# Design review: a minibinder against a 2Fe-2S ferredoxin-type domain

The target was the 2Fe-2S ferredoxin-type domain of 6-hydroxypseudooxynicotine dehydrogenase complex subunit beta from Paenarthrobacter nicotinovorans.

Target sequence: FRLTVEVNGVTHATDVEPRRLLADFLRDDLHLRGTRVGCEHGVCGSCTVLLDGQPVRSCTVLAVQANNSRIETVESL

Starting binder sequence: MSEENKQLLKKFRKFYEAHVKLGEIPASKKSEKIFEEIYEEAEKELENMSPSEAKIYLRKAFAKLMEKANQ

Folding the sequences together gives this model.
């Protein structure tokens, strides 16, 4: 599946497996498990993101469901 | 305060509210008080910060919020 998604203001276009979780895409493909100043629990253990401004758990959403959408993570702070 | 720093504070509140809605921060008066104290301090501190410094400050503040709210 050819996924196009904007994450923290940067557009990504890539092929993903149809069953890829959004959380796994963000962490493993985009490497958004980077250092967040003060987020000492790696963390926040949190898979909460904003999908088109709506709070969702990225571990319960497929990456393809974010196609042509905009994602913000706490790394954008 | 700069407009960019105002938007960073709005985003900080938005992520707090998202974490409460999804149950990652308890919906309690304790958590609300912790957020209010951190937010008020951030508002004061960001008055004289560049946007780059404000981002660093707010990331630290959010981690502090998560730590305190889940104690």
């Amino acid at each position: 599946f050819r996924l196009t998604v904007e994450v923290n203001g940067v557009t990504h276009a890539t092929d993903v497996e149809p069953r890829r979780l959004l959380a796994d895409f963000l962490r493993d493909d985009l490497h958004l498990r980077g250092t967040r100043v003060g987020c000492e629990h790696g963390v926040c253990g949190s898979c909460t993101v904003l999908l088109d401004g709506q709070p969702v758990r990225s571990c319960t959403v497929l990456a393809v469901q974010a196609n042509n959408s905009r994602i913000e993570t706490v790394e954008s702070l | 305060m700069s407009e960019e720093n105002k938007q960073l504070l709005k985003k900080f509140r938005k992520f707090y509210e998202a974490h409460v809605k999804l149950g990652e921060i308890p919906a309690s008066k304790k958590s609300e008080k912790i957020f209010e104290e951190i937010y008020e301090e951030a508002e004061k501190e960001l008055e004289n910060m560049s946007p780059s410094e404000a981002k660093i400050y707010l990331r630290k503040a959010f981690a502090k919020l998560m730590e305190k709210a889940n104690q």

Every binding verdict here was computed from a predicted structure, and nothing was measured.

## K6R

The predicted change in binding for K6R was negligible. Neither lysine nor arginine at this position in the binder's first helix held a steady contact with the target, and the positive charge was conserved. The starting design remained the incumbent, the best design so far and the parent of the next variant.

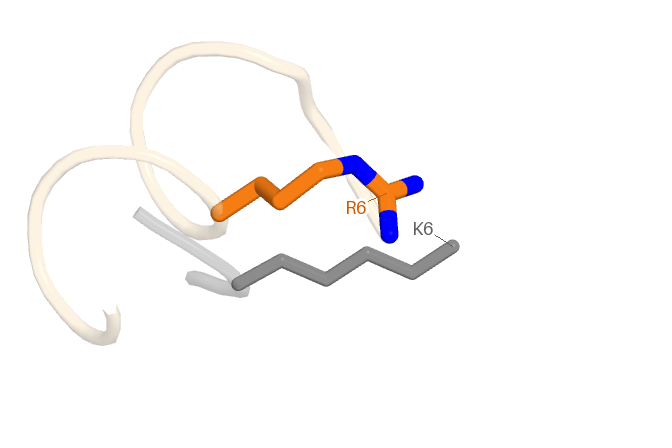
K6R, with the old side chain in gray and the new in orange; target residues, blue in close-ups, are too distant to appear. Here and below, any dashes link polar atoms that lie close in one sampled model; some don't hold up in repeat predictions, and the text doesn't count them.

## F12W+R59I+K60L+E67Q

The binder bearing F12W+R59I+K60L+E67Q was predicted to fall far short of the incumbent. Binder F12, in helix 1, had rested against target L77, while R59, in helix 3, had hydrogen-bonded to the backbone of target E75 and L77. Isoleucine's side chain cannot make those bonds, and tryptophan may have been too bulky. Binder K60 and E67 had made little or no contact. The variant could not be placed reliably on the target, so the cause remained uncertain.

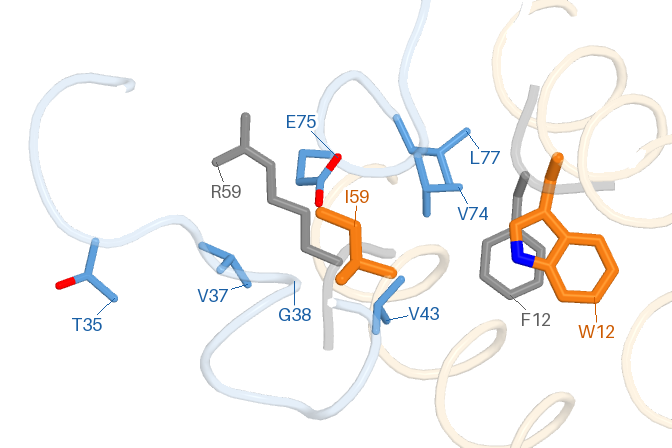
R59I and F12W, with target residues including V37, V74, E75 and L77.

## F62M+A63S+K64Q+E67L

Modeling suggested that the binder lost affinity upon F62M+A63S+K64Q+E67L, all in helix 3. The ring of binder F62 had covered target V74 and L77, whereas methionine found no lasting partner. Binder F15 also lost its contact with target E72. The other substituted positions were at most peripheral, making lost hydrophobic packing at position 62 a plausible cause, though it was not isolated.

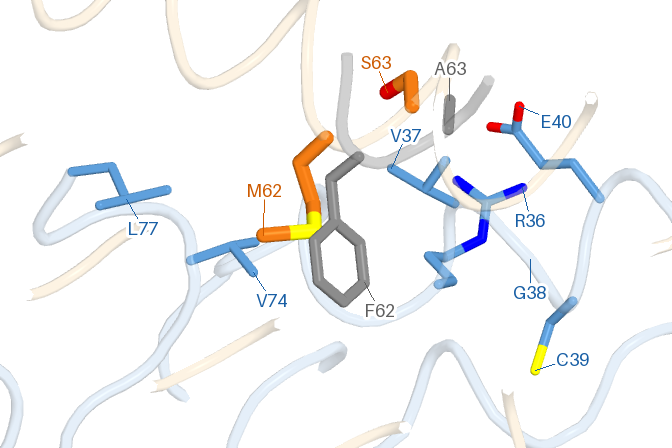
F62M and A63S, with target residues including V37, V74 and L77.

## A63N

Predicted affinity with A63N showed no real departure from the incumbent. Like alanine, asparagine made no consistent target contact. Binder loop residue E24 gained contacts with target R57 and the backbone of S46, without evident benefit, and the substitution was not kept.

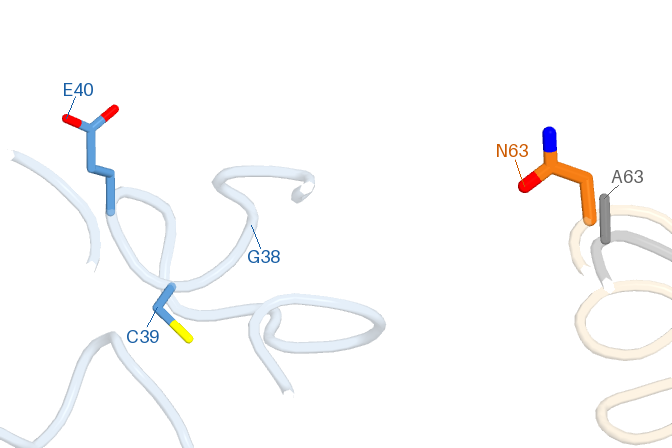
A63N near target G38, C39 and E40.

## A18Y

The computed verdict on A18Y was a severely impaired binder. Binder A18, in helix 1, had sat against target P55, and the variant yielded no trustworthy bound arrangement. Alanine lets a helix approach a surface closely, so the likely explanation was a lack of room for the tyrosine ring.

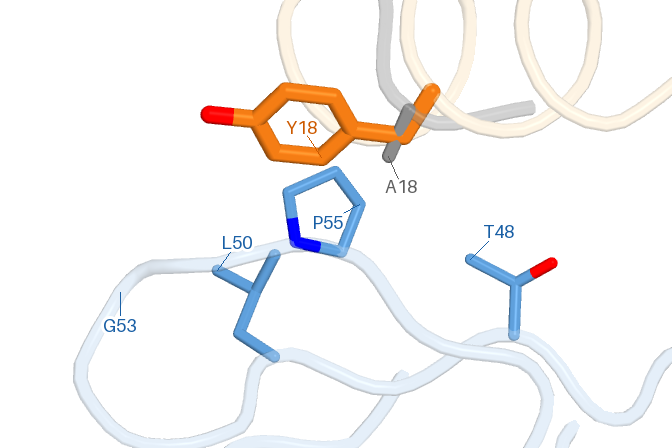
A18Y with target T48, L50, G53 and P55.

## K11P+K14G+A18T+M66L

For K11P+K14G+A18T+M66L, the predicted change in binding was a large decrease. Binder K11 had formed a salt bridge with target E72 and a hydrogen bond to S76, while binder K14 and A18 had lain against target L50 and P55, respectively. Binder M66 had no regular partner. No dependable complex emerged to show new contacts. Proline and glycine both disfavor helices, so the combination may have destabilized helix 1 as well as removing useful side chains.

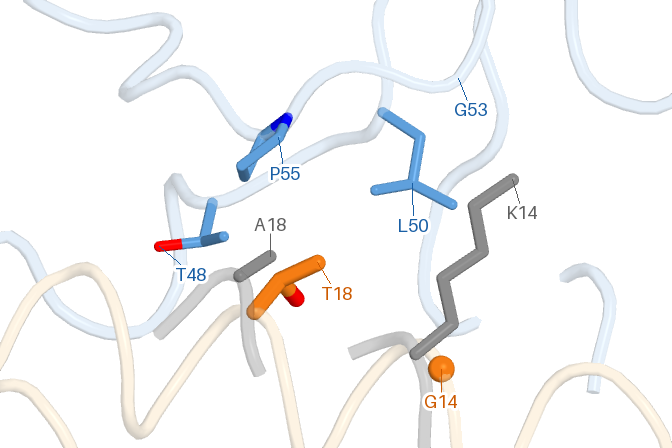
A18T and K14G with target T48, L50, G53 and P55.

## E67H

The binder bearing E67H performed like the incumbent in the predictions and was set aside. The glutamate had only grazed target H41, and histidine held no contact, consistent with a position at the interface's edge. A new salt bridge between binder K14 and target E72 brought no apparent advantage.

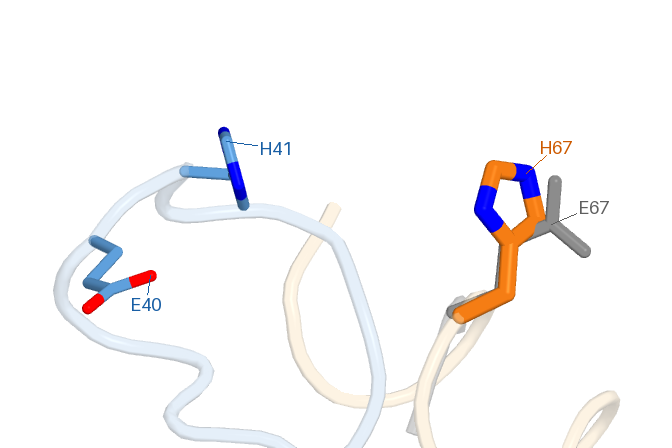
E67H near target E40 and H41.

## A63D

Modeling suggested that the binder retained its affinity upon A63D. Where alanine had no partner, aspartate formed a salt bridge with target R36. However, binder R59 also came close to that arginine, and repulsion between them may have offset the gain. The incumbent stayed.

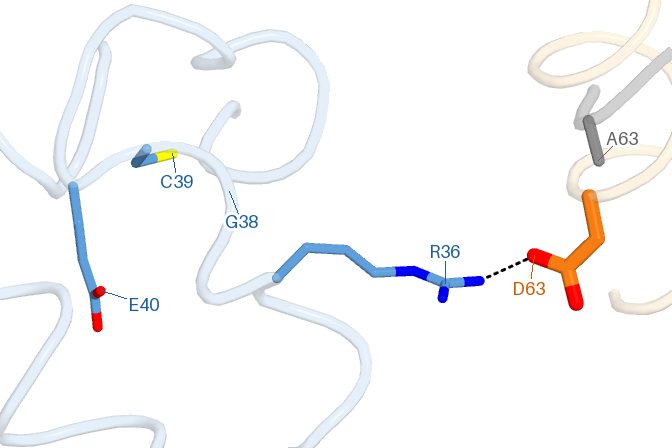
A63D with target R36, G38, C39 and E40.

## K11L+F15Q+E24F+A63Y

Predicted affinity with K11L+F15Q+E24F+A63Y declined from that of the incumbent. The binder docked differently. Its F15 had lain across target L50, E72, T73 and V74, whereas Q15 hydrogen-bonded to target T48 and R57. The salt bridges from binder K11 and E24 to target E72 and R57 disappeared. Binder L11 only brushed the surface, F24 met target L51, V61 and Q65, and binder Y63 met target C59 and T60. Exchanging polar and nonpolar side chains probably spoiled the match to the original site.

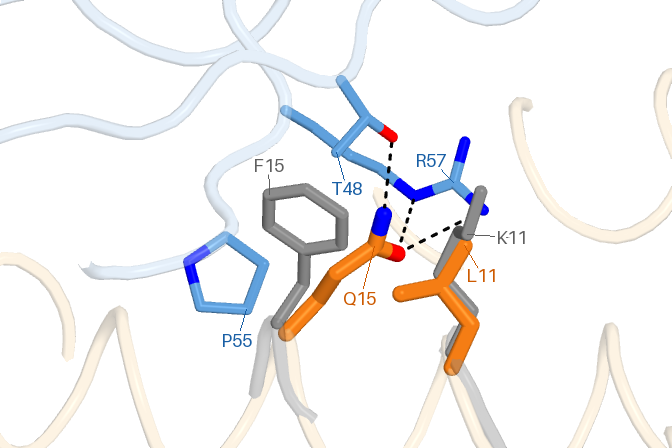
F15Q and K11L with target T48, P55 and R57, the old binder overlaid on the new pose.

## K14V

The K14V variant was predicted to be an equivalent binder and was not adopted. Valine leaned on target L50 as lysine had, suggesting that this contact needed only a stretch of hydrocarbon, which both side chains supply.

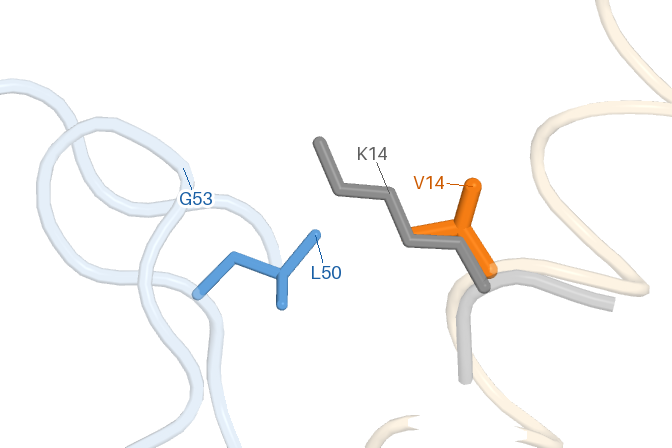
K14V with target L50 and G53.

## L22T

For L22T, the predicted change in binding was an increase, and the variant became the incumbent. At the end of helix 1, threonine preserved leucine's packing against target T48, P55, V56 and R57 and its backbone hydrogen bond to R57. It also added a hydrogen bond to T48, so a small hydroxyl-bearing side chain appeared to suit this partly polar patch.

Nearby, binder E24 gained hydrogen bonds to the backbone of target C47 and T48. The salt bridge with target E72 passed from binder K11 to K14.

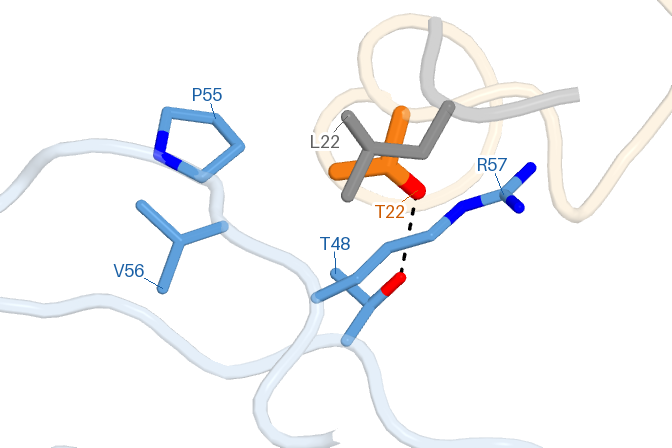
L22T with target T48, P55, V56 and R57.

## G23E

The binder bearing G23E was predicted to match the incumbent, which was retained. The loop glycine had made a backbone hydrogen bond to target R57. Glutamate merely skimmed that arginine and formed no salt bridge, despite its complementary charge. Added packing elsewhere, including binder K60 against target V37, may have compensated.

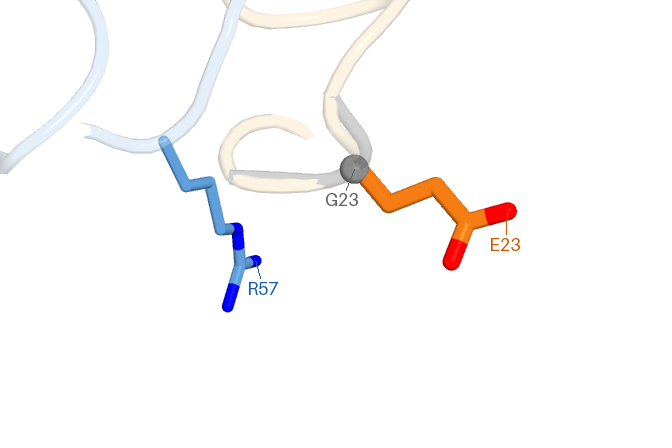
G23E beside target R57.

## H19F+T22L+E24D+A63G

Modeling suggested that affinity held steady upon H19F+T22L+E24D+A63G. Binder F19 gave up histidine's hydrogen bond to target S46 but reached target V74. Restoring leucine at position 22 removed that residue's hydrogen bond to target T48. The shorter binder D24 lost glutamate's bonds to the target backbone, but still bonded to T48 and formed a salt bridge with R57. The backbone of binder G63 bonded to target R36.

Since T22L reversed a favorable substitution, the other three together may have made up the difference. None was carried forward.

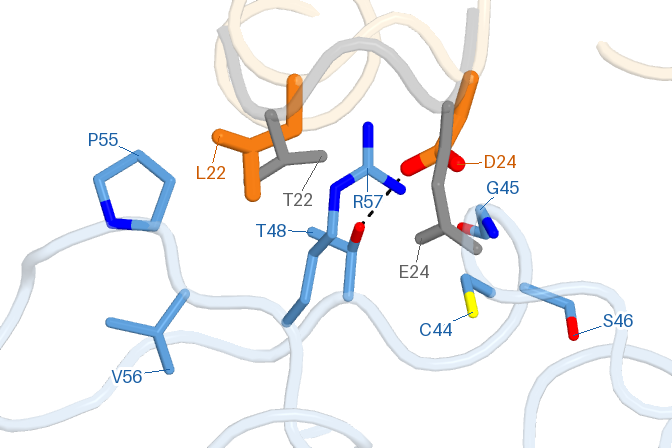
T22L and E24D, with target residues including G45, T48, P55 and R57.

## T22Q

Computed affinity with T22Q fell below that of the incumbent. Glutamine touched the same target residues as threonine and bonded to the backbone of P55, but the hydrogen bonds to T48 and R57 were lost. Binder K21 also lost contact with target P55, and binder R59 its bond to target E75. Polarity alone seemed insufficient here, perhaps because the longer side chain put its polar group beyond the spot threonine reached.

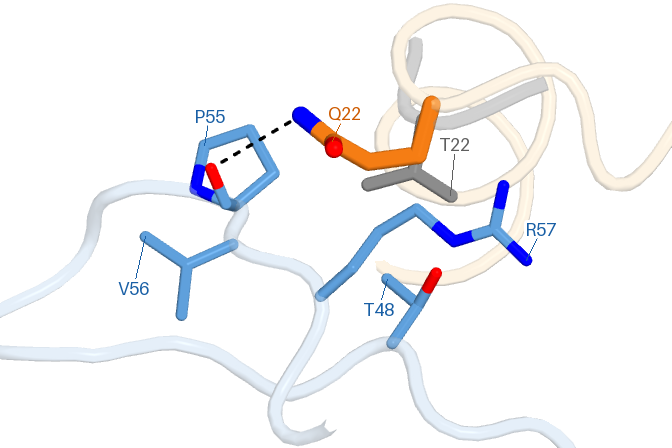
T22Q with target T48, P55, V56 and R57.

## K55R

The predicted verdict on K55R was an improved binder, and the substitution joined L22T in the incumbent. Lysine at this helix 3 position had simply rested on target L77. Arginine kept that contact and added hydrogen bonds to the backbone of target S76 and L77. Its broad guanidinium group offers several donors to backbone carbonyls, which probably explained the gain, as the charge was unchanged.

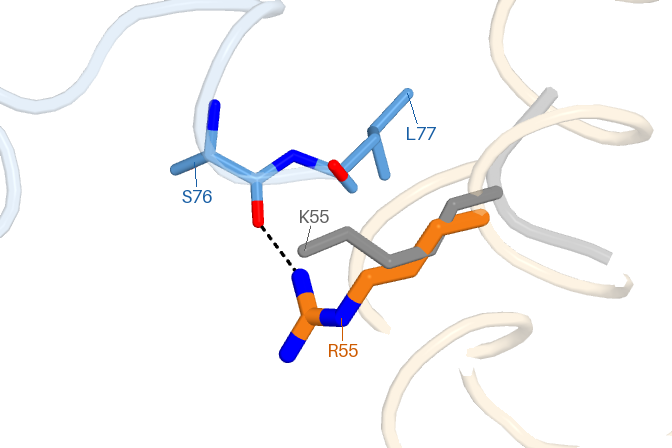
K55R with target S76 and L77.

## F15L+K33R+Y39F+E45R

For F15L+K33R+Y39F+E45R, the predicted change in binding was a slight increase, and all four entered the incumbent. Binder L15 kept phenylalanine's contacts with target V74 and L77 but relinquished L50, E72 and T73. Binder A18 now reached target L50, and binder F62 reached target L77, suggesting that neighbors settled around the smaller side chain. The other three substitutions lay in helix 2 without steady target contacts, but indirect effects were possible, so none of the four could be credited alone.

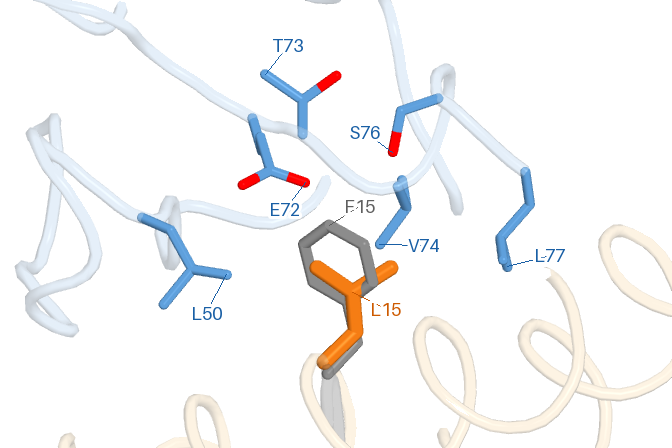
F15L, with target residues including L50, E72, V74 and L77.

## K21A

The binder bearing K21A was predicted to perform like the incumbent and did not replace it. Alanine maintained this helix 1 position's contact with target P55, implying that lysine's charged tip added little.

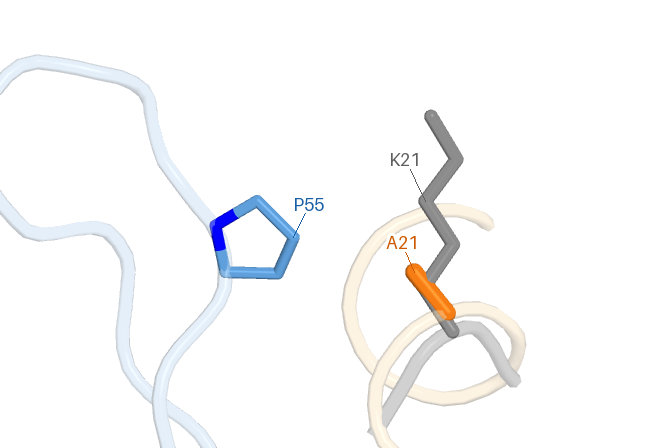
K21A beside target P55.

## The resulting design

The best design carried F15L+L22T+K33R+Y39F+E45R+K55R. It was predicted to bind far better than the starting design, with moderate confidence in the modeled interface.

Final binder sequence: MSEENKQLLKKFRKLYEAHVKTGEIPASKKSERIFEEIFEEAEKRLENMSPSEARIYLRKAFAKLMEKANQ

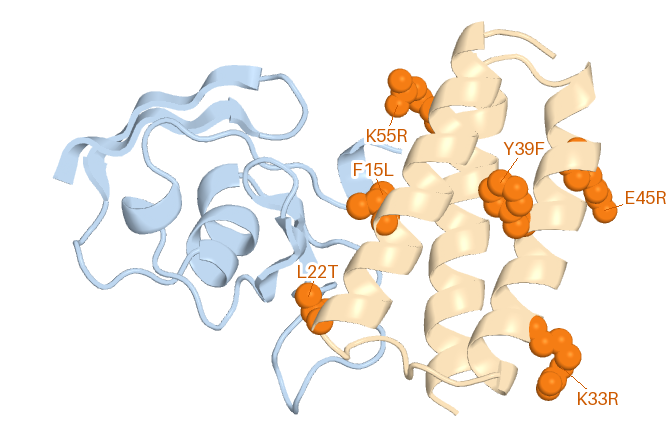
The final complex, with the target in pale blue, the binder in pale orange and side chains that differ from the start as orange spheres.

## What the predictions favored

The predictions favored hydrophobic cover for target V74 and L77, supplied by binder F12, L15 and F62. Beside that patch, they favored arginines at binder positions 55 and 59, bonding to the target backbone from E75 to L77. Because L77 ended the modeled target chain, these contacts could differ in a longer protein.

Around target S46, T48, P55 and R57, the preferred arrangement was a small alanine at binder position 18, threonine at 22 and hydrogen-bonding side chains at 19 and 24, although F19 and D24 were tolerated within one combination. Binder K11 and K14 added contacts with target L77 and L50, respectively. Binder positions 6, 14, 21, 23, 63 and 67 accepted single substitutions with little predicted effect.

The clearest things to avoid were tyrosine at binder position 18 and glutamine at 22. Combined substitutions also argued, less directly, against proline or glycine within helix 1, replacing R59 or F62, and reversing the polarity of positions 11, 15 and 24.